Interviewer: What surface does this minibinder cover on its target, a DUF1836 domain-containing protein?

The target sequence is MNVGMANNMIPGTVFKKSDMGNTNGLDFLNKIFFITDGIMLSQIREITGIDSSTLQNWIKRGWVSKPKNKRYSKDQLARILIINMLRKNTKLERISFILSYINGSANSRDDDIIPESILYDFITDIIDKIAAGGDDGKLQEQVFSLKDVIDSCVHDYVEPVAGGTKRLKKALEIIVLSYYSTLITTYTEELFDKL

The starting binder is MSKKEIVEIGKKILREMFEFLEEANEIIEALPEDDGEQGKIKKILKKIFSFVYLQQLHLVFKVLDLFEEVKREEEAENQ

The two are predicted to dock like this:
Amino acid sequence: MNVGMANNMIPGTVFKKSDMGNTNGLDFLNKIFFITDGIMLSQIREITGIDSSTLQNWIKRGWVSKPKNKRYSKDQLARILIINMLRKNTKLERISFILSYINGSANSRDDDIIPESILYDFITDIIDKIAAGGDDGKLQEQVFSLKDVIDSCVHDYVEPVAGGTKRLKKALEIIVLSYYSTLITTYTEELFDKL
Amino acid sequence: MSKKEIVEIGKKILREMFEFLEEANEIIEALPEDDGEQGKIKKILKKIFSFVYLQQLHLVFKVLDLFEEVKREEEAENQ
């Protein structure tokens, strides 16, 4: 793989980093919510390029929680971004399973688990570090170093329950690899379309 | 006008733009999704909504950049 596999987009969005002040991850989310605690579905459509009927279907099927007073929170947007990053090559059921795997099965522990906005920040931080470290673009070398990058990004994470860090690391590895699979597919389709 | 005053005006404008977008969204949602006259108006208003929201986001970044400048200048003056 060459440098053309480098990700210039804010993951899950239609925005280039360079068009949005070189922001990413949680910093990007905080700017979206700078003047409000809740955004409209129409704003999510503009951020993600996902049409309203698709987003409403995700809510109906339980892939994303219902909005409060027609407003979506930072964590709800983060979950939508993670789904949008992965859905081209990964079924929504699998994406939902990965996100649930981090949180575990405990009923009363949902508040003690990593918020999706923080998870999104880890994902984007890892992707940025891989891109900065691998100028030749060789996918095999990027995958080989992935666990080291993940370890460095989460070393300050304090698990709220025993085993939480282990689950987080496993999920991040799967999410990042799945995302790169989507990038490879997208690039291959672009090459094909130019024939 | 001071940079602090410009930042506070920028925040006020951002809130007014958000309120406009909320009202526009309600009007847009009330229009039918079809090819009739009201449906054509809906399509135009959606484009206006998209443009205004993008400008609001760009303004957020400019206001935040200026806010950081003010913060740095205040720190330099206190040393």
């Amino acid at each position: 793989m060459n440098v053309g596999m480098a990700n210039n987009m804010i993951p899950g969005t239609v925005f280039k980093k360079s068009d949005m002040g070189n922001t990413n991850g949680l910093d990007f989310l905080n700017k979206i919510f700078f003047i409000t605690d809740g955004i409209m579905l129409s704003q999510i459509r503009e951020i993600t390029g996902i049409d309203s009927s698709t987003l409403q279907n995700w809510i109906k099927r339980g892939w994303v929680s219902k909005p409060k007073n027609k407003r979506y929170s930072k964590d709800q947007l983060a979950r939508i971004l993670i789904i949008n990053m992965l859905r081209k090559n990964t079924k929504l059921e699998r994406i939902s399973f990965i996100l649930s795997y981090i949180n575990g099965s405990a009923n009363s522990r949902d508040d003690d688990i990593i918020p999706e906005s923080i998870l999104y920040d880890f994902i984007t931080d890892i992707i940025d570090k891989i891109a900065a470290g691998g100028d030749d673009g060789k996918l095999q070398e990027q995958v080989f170093s992935l666990k080291d990058v993940i370890d460095s990004c989460v070393h300050d994470y304090v698990e709220p329950v025993a085993g939480g860090t282990k689950r987080l690391k496993k999920a991040l590895e799967i999410i990042v690899l799945s995302y790169y699979s989507t990038l490879i597919t997208t690039y291959t389709e672009e090459l094909f379309d130019k024939l | 006008m001071s940079k602090k005053e410009i930042v506070e005006i920028g925040k006020k404008i951002l809130r007014e733009m958000f309120e406009f977008l909320e009202e526009a969204n309600e009007i847009i949602e009330a229009l039918p999704e079809d090819d009739g006259e009201q449906g054509k108006i809906k399509k135009i208003l959606k484009k206006i909504f998209s443009f205004v929201y993008l400008q609001q986001l760009h303004l957020v970044f400019k206001v935040l950049d200026l806010f950081e400048e003010v913060k740095r200048e205040e720190e330099a003056e206190n040393q």

Designer: Two binder helices lie across target helices and loops that mix hydrophobic side chains with polar and charged ones. Every structure and outcome here is computed, with nothing measured in a lab.

Interviewer: Call the best design so far the template, beginning with this one. What does F49V do in helix 2?

Designer: It ranks worse. F49 rests against target M40, S42 and Q43, whereas valine makes no lasting contact, probably because it is too short.

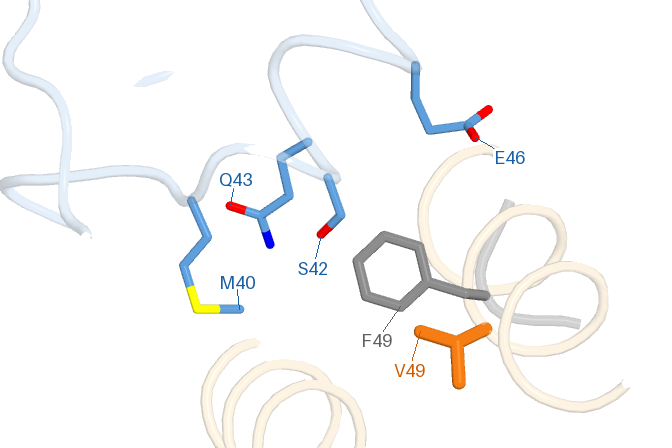
F49V is shown with the old side chain in gray, the new in orange, and target M40, S42, Q43 and E46 in blue. Dashes in these pictures mark polar contacts in a single prediction; the discussion ignores those that don't recur across predictions.

Interviewer: And E22L/Y53L, one edit in each helix?

Designer: Predicted affinity is about the same, so the template stays. L22 touches target M40 and R71 but gives up the salt bridge to R71. Position 53 shifts from target Q43 and E46 to S42 and Q43. The separate effects are unknown.

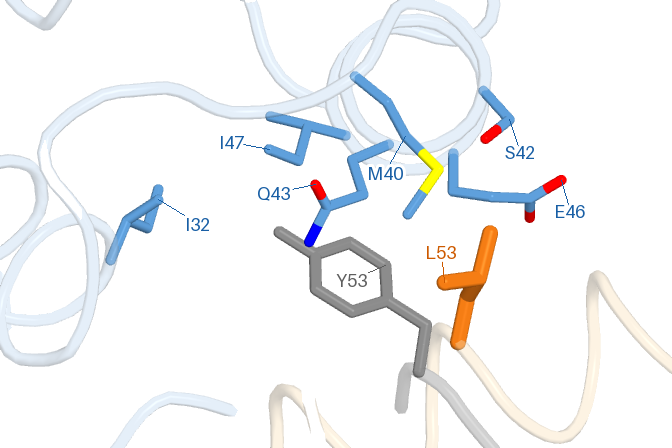
Y53L appears near target S42, Q43, E46 and I47.

Interviewer: What about E22A alone?

Designer: This mutant comes out behind in the prediction. Alanine still meets target M40 but cannot pair with the positive charge of R71, a plausible cost on this template.

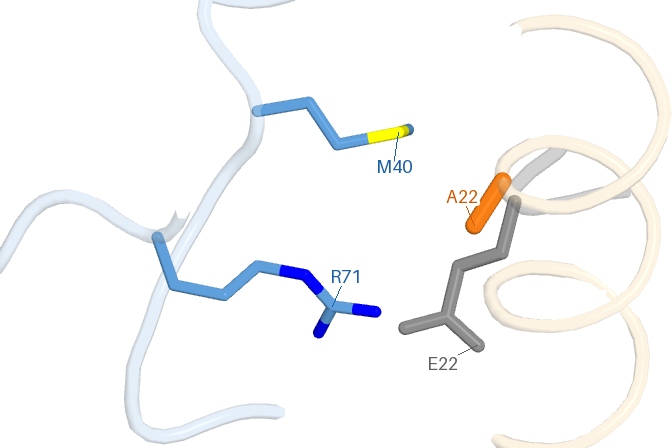
E22A is drawn with target M40 and R71.

Interviewer: How does L21N fare, next door in helix 1?

Designer: Predicted affinity falls. Either side chain only grazes target M40 and Q43, so direct contacts don't explain it. Asparagine suits helices less well than leucine and may unsettle the binder.

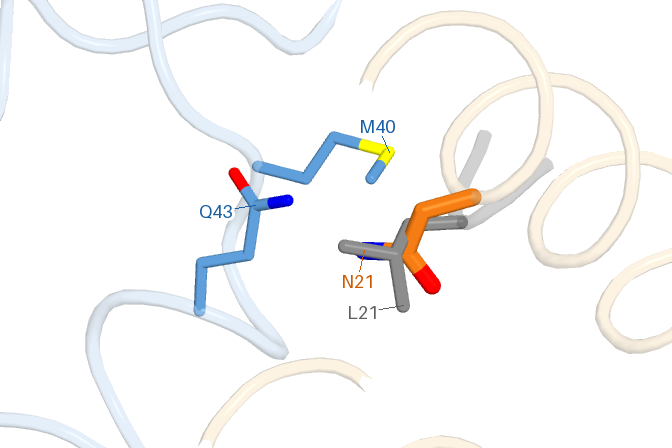
L21N is shown beside target M40 and Q43.

Interviewer: What happens with L57I/F61R in helix 2?

Designer: It ranks far worse. In the template, L57 nestles against target F15, M20 and I32, and F61 against target M20, T23 and K31. The mutant cannot be placed reliably, so its contacts are unknown, and neither edit can be singled out.

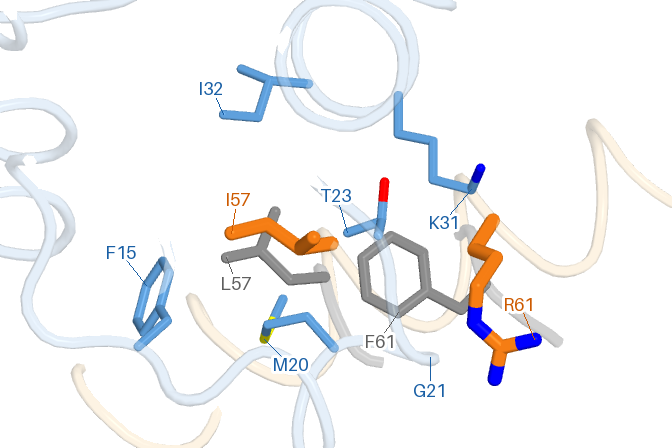
L57I/F61R appears with target F15, M20, T23, K31 and I32.

Interviewer: And Y53W?

Designer: It is expected to hurt. Tryptophan keeps tyrosine's contacts with target Q43 and E46 and adds I47. However, binder K46 now sits near target R45, both positive, and binder L14 loses target F34. The larger ring may shift the fit unfavorably.

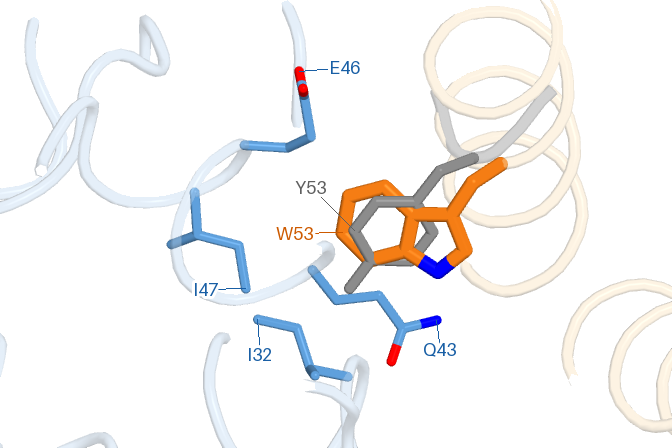
Y53W is drawn among target I32, Q43, E46 and I47.

Interviewer: What does L57V do?

Designer: Predicted affinity decreases. Valine only brushes target F15, M20 and I32, where leucine sits snugly. That hydrophobic patch seems to need the longer reach.

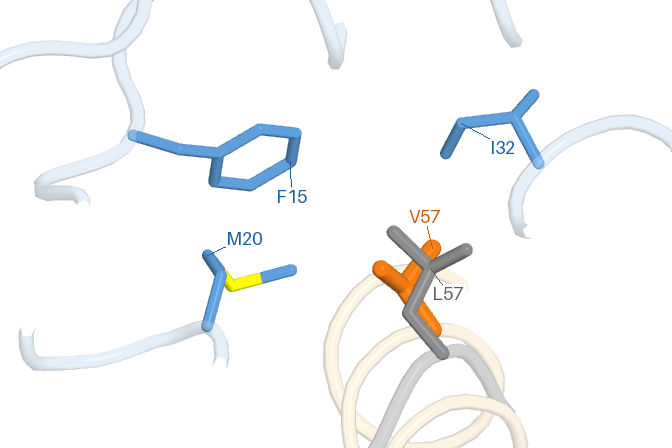
L57V is shown facing target F15, M20 and I32.

Interviewer: How about F18E in helix 1?

Designer: It ranks far better and becomes the template. Phenylalanine lies against target I35 and T36. Glutamate keeps the I35 contact, hydrogen bonds to target Q43 and forms a salt bridge with target R71. It appears to satisfy polar partners that the ring cannot.

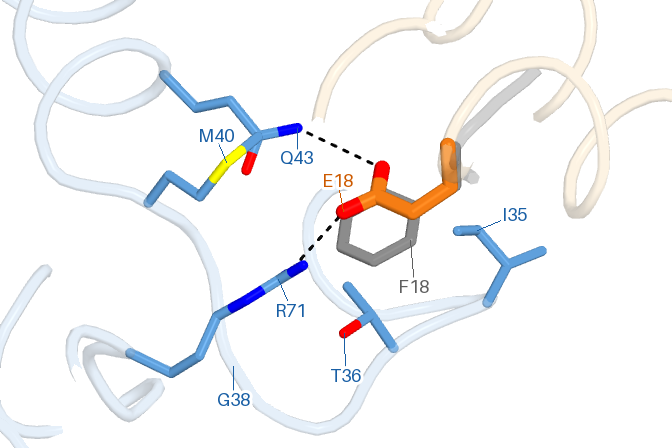
F18E appears with target I35, T36, Q43 and R71.

Interviewer: And E18Q at that same position?

Designer: The ranking hardly moves, and E18 stays. Glutamine loses the salt bridge and the contact with target I35 but retains the hydrogen bond to target Q43. That suggests the hydrogen bond matters more than the charge.

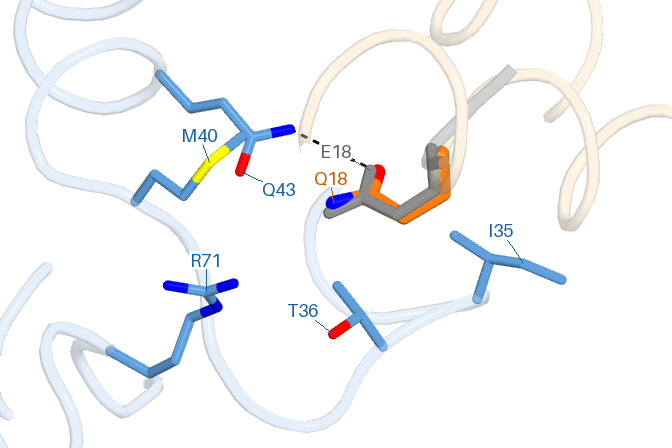
E18Q is drawn near target I35, Q43 and R71.

Interviewer: What comes of L64Y/F67N, further along helix 2?

Designer: Predicted affinity rises, and both edits join F18E in the template. Tyrosine keeps leucine's contacts with target K31 and F34 and also reaches N30. N67 touches target F34, whereas F67 has no stable partner on the target. Binder F61 also gains target F28, and binder D65 forms a salt bridge with target K31. A ring with a polar tip may suit this mixed surface, but the credit belongs to the pair.

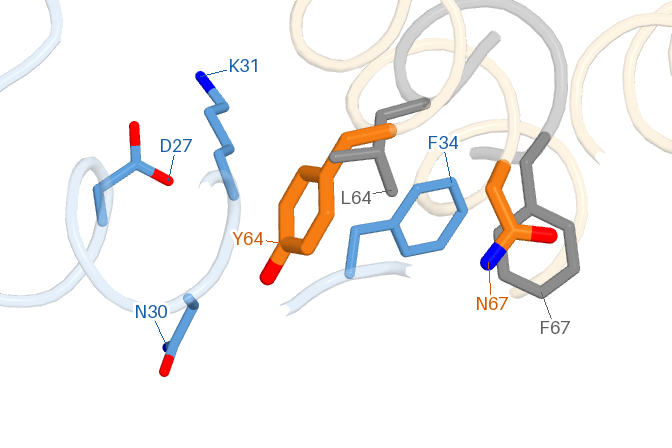
L64Y/F67N is shown with target D27, N30, K31 and F34.

Interviewer: What does E22N do?

Designer: Predicted affinity holds steady, so E22 remains. Asparagine stays against target M40 and replaces the salt bridge to target R71 with a hydrogen bond. Binder E18 loses its bridge to R71 too, apparently at little cost.

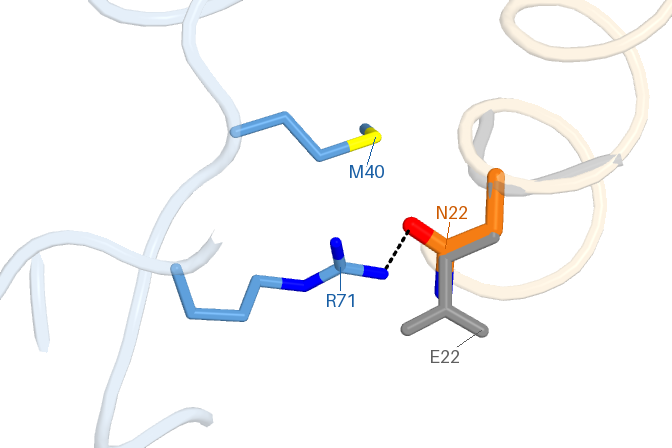
E22N appears beside target M40 and R71.

Interviewer: And E22A on this template?

Designer: It ranks about the same and is not kept. Alanine scarcely reaches target M40 or R71, and both salt bridges to R71 go. The same edit ranks worse on the starting binder, so perhaps the contacts added since then make position 22 less important.

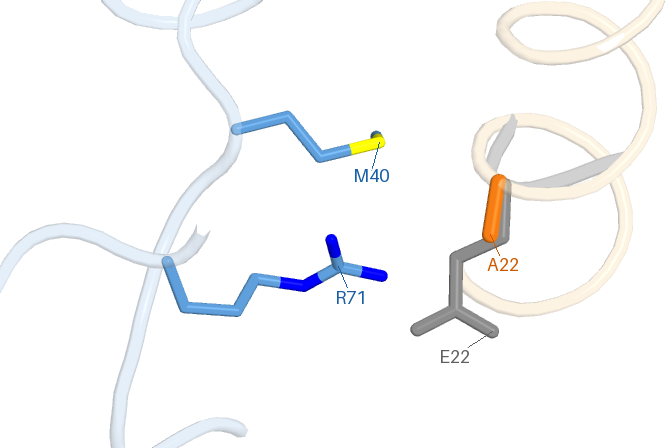
E22A is pictured with target M40 and R71.

Interviewer: How does L14I/Y64Q fare?

Designer: The prediction puts it behind. In helix 1, position 14 keeps target I35 but loses F34, and binder E18 slips off target I35. Q64 retains target K31 and F34 but loses N30. Either edit could be responsible.

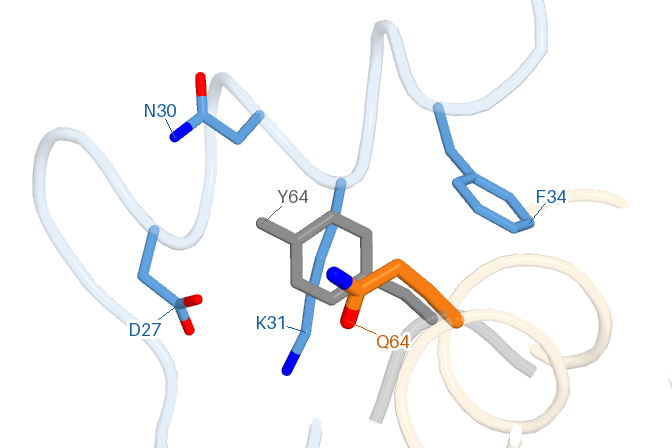
Y64Q is drawn with target N30, K31 and F34.

Interviewer: What about N25M/Y64L?

Designer: Predicted affinity falls sharply. In helix 1, methionine touches target S42 but lacks asparagine's hydrogen bond to it and its contact with target M40. L64 loses target N30. Binder F49, F61 and D65 also lose their links to target E46, F28 and K31, respectively. Both mutants that remove Y64 rank worse, which hints at its value without isolating it.

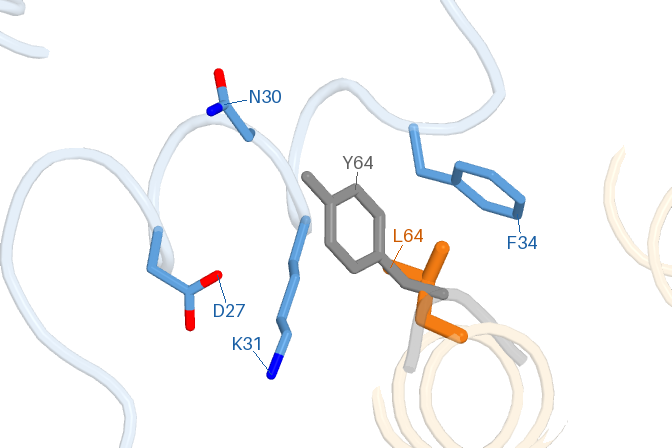
Y64L appears near target N30, K31 and F34.

Interviewer: And F61Q?

Designer: It comes out level in the prediction, leaving the template unchanged. Phenylalanine contacts target M20, T23, F28, K31 and I32. Glutamine keeps M20 and hydrogen bonds to the backbone of target G21, which may offset the lost packing.

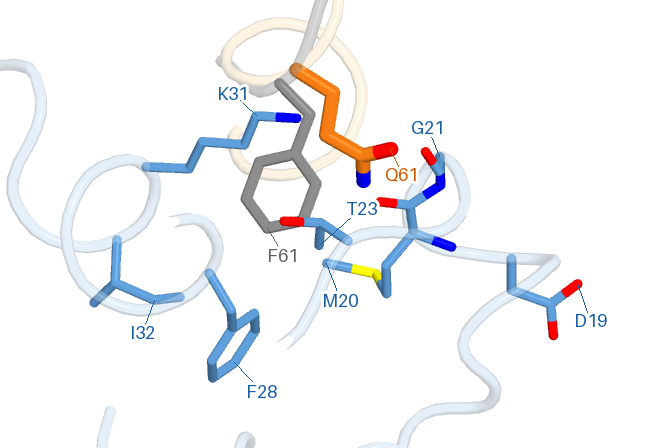
F61Q is shown among target M20, G21, T23, F28, K31 and I32.

Interviewer: Which design is best overall?

Designer: The one carrying F18E/L64Y/F67N, which ranks far better than the start and has a confidently predicted interface.

Its sequence is MSKKEIVEIGKKILREMEEFLEEANEIIEALPEDDGEQGKIKKILKKIFSFVYLQQLHLVFKVYDLNEEVKREEEAENQ

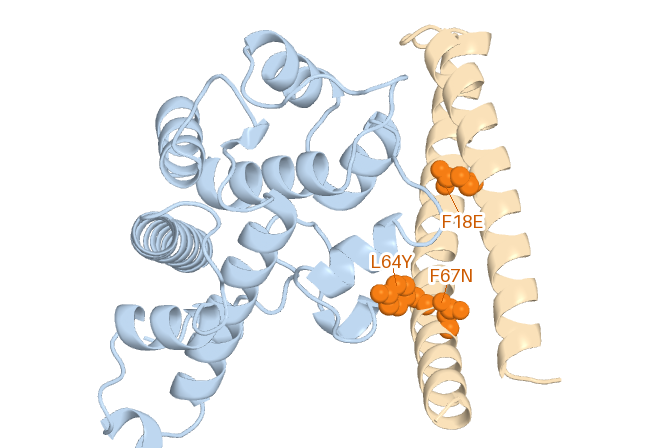
The whole complex shows the target in pale blue and the binder in pale orange, with the F18E/L64Y/F67N side chains as orange spheres.

Interviewer: So what does this target want from a binder?

Designer: In helix 1, the predictions favor glutamate or glutamine at position 18, hydrogen bonding to target Q43. They also favor keeping L21 and, on evidence from paired edits only, L14 against target F34 and I35 and N25 bonded to target S42.

In helix 2, they favor F49 reaching target M40, S42 and Q43, tyrosine over tryptophan at 53, and L57 on the patch formed by target F15, M20 and I32. Binder Y64 and N67 are favored together around target F34. In the best design, position 22 tolerates asparagine or alanine, and 61 tolerates glutamine.

The predictions argue against shrinking binder positions 49 or 57 to valine, against L14I/Y64Q, and most strongly against L57I/F61R and N25M/Y64L.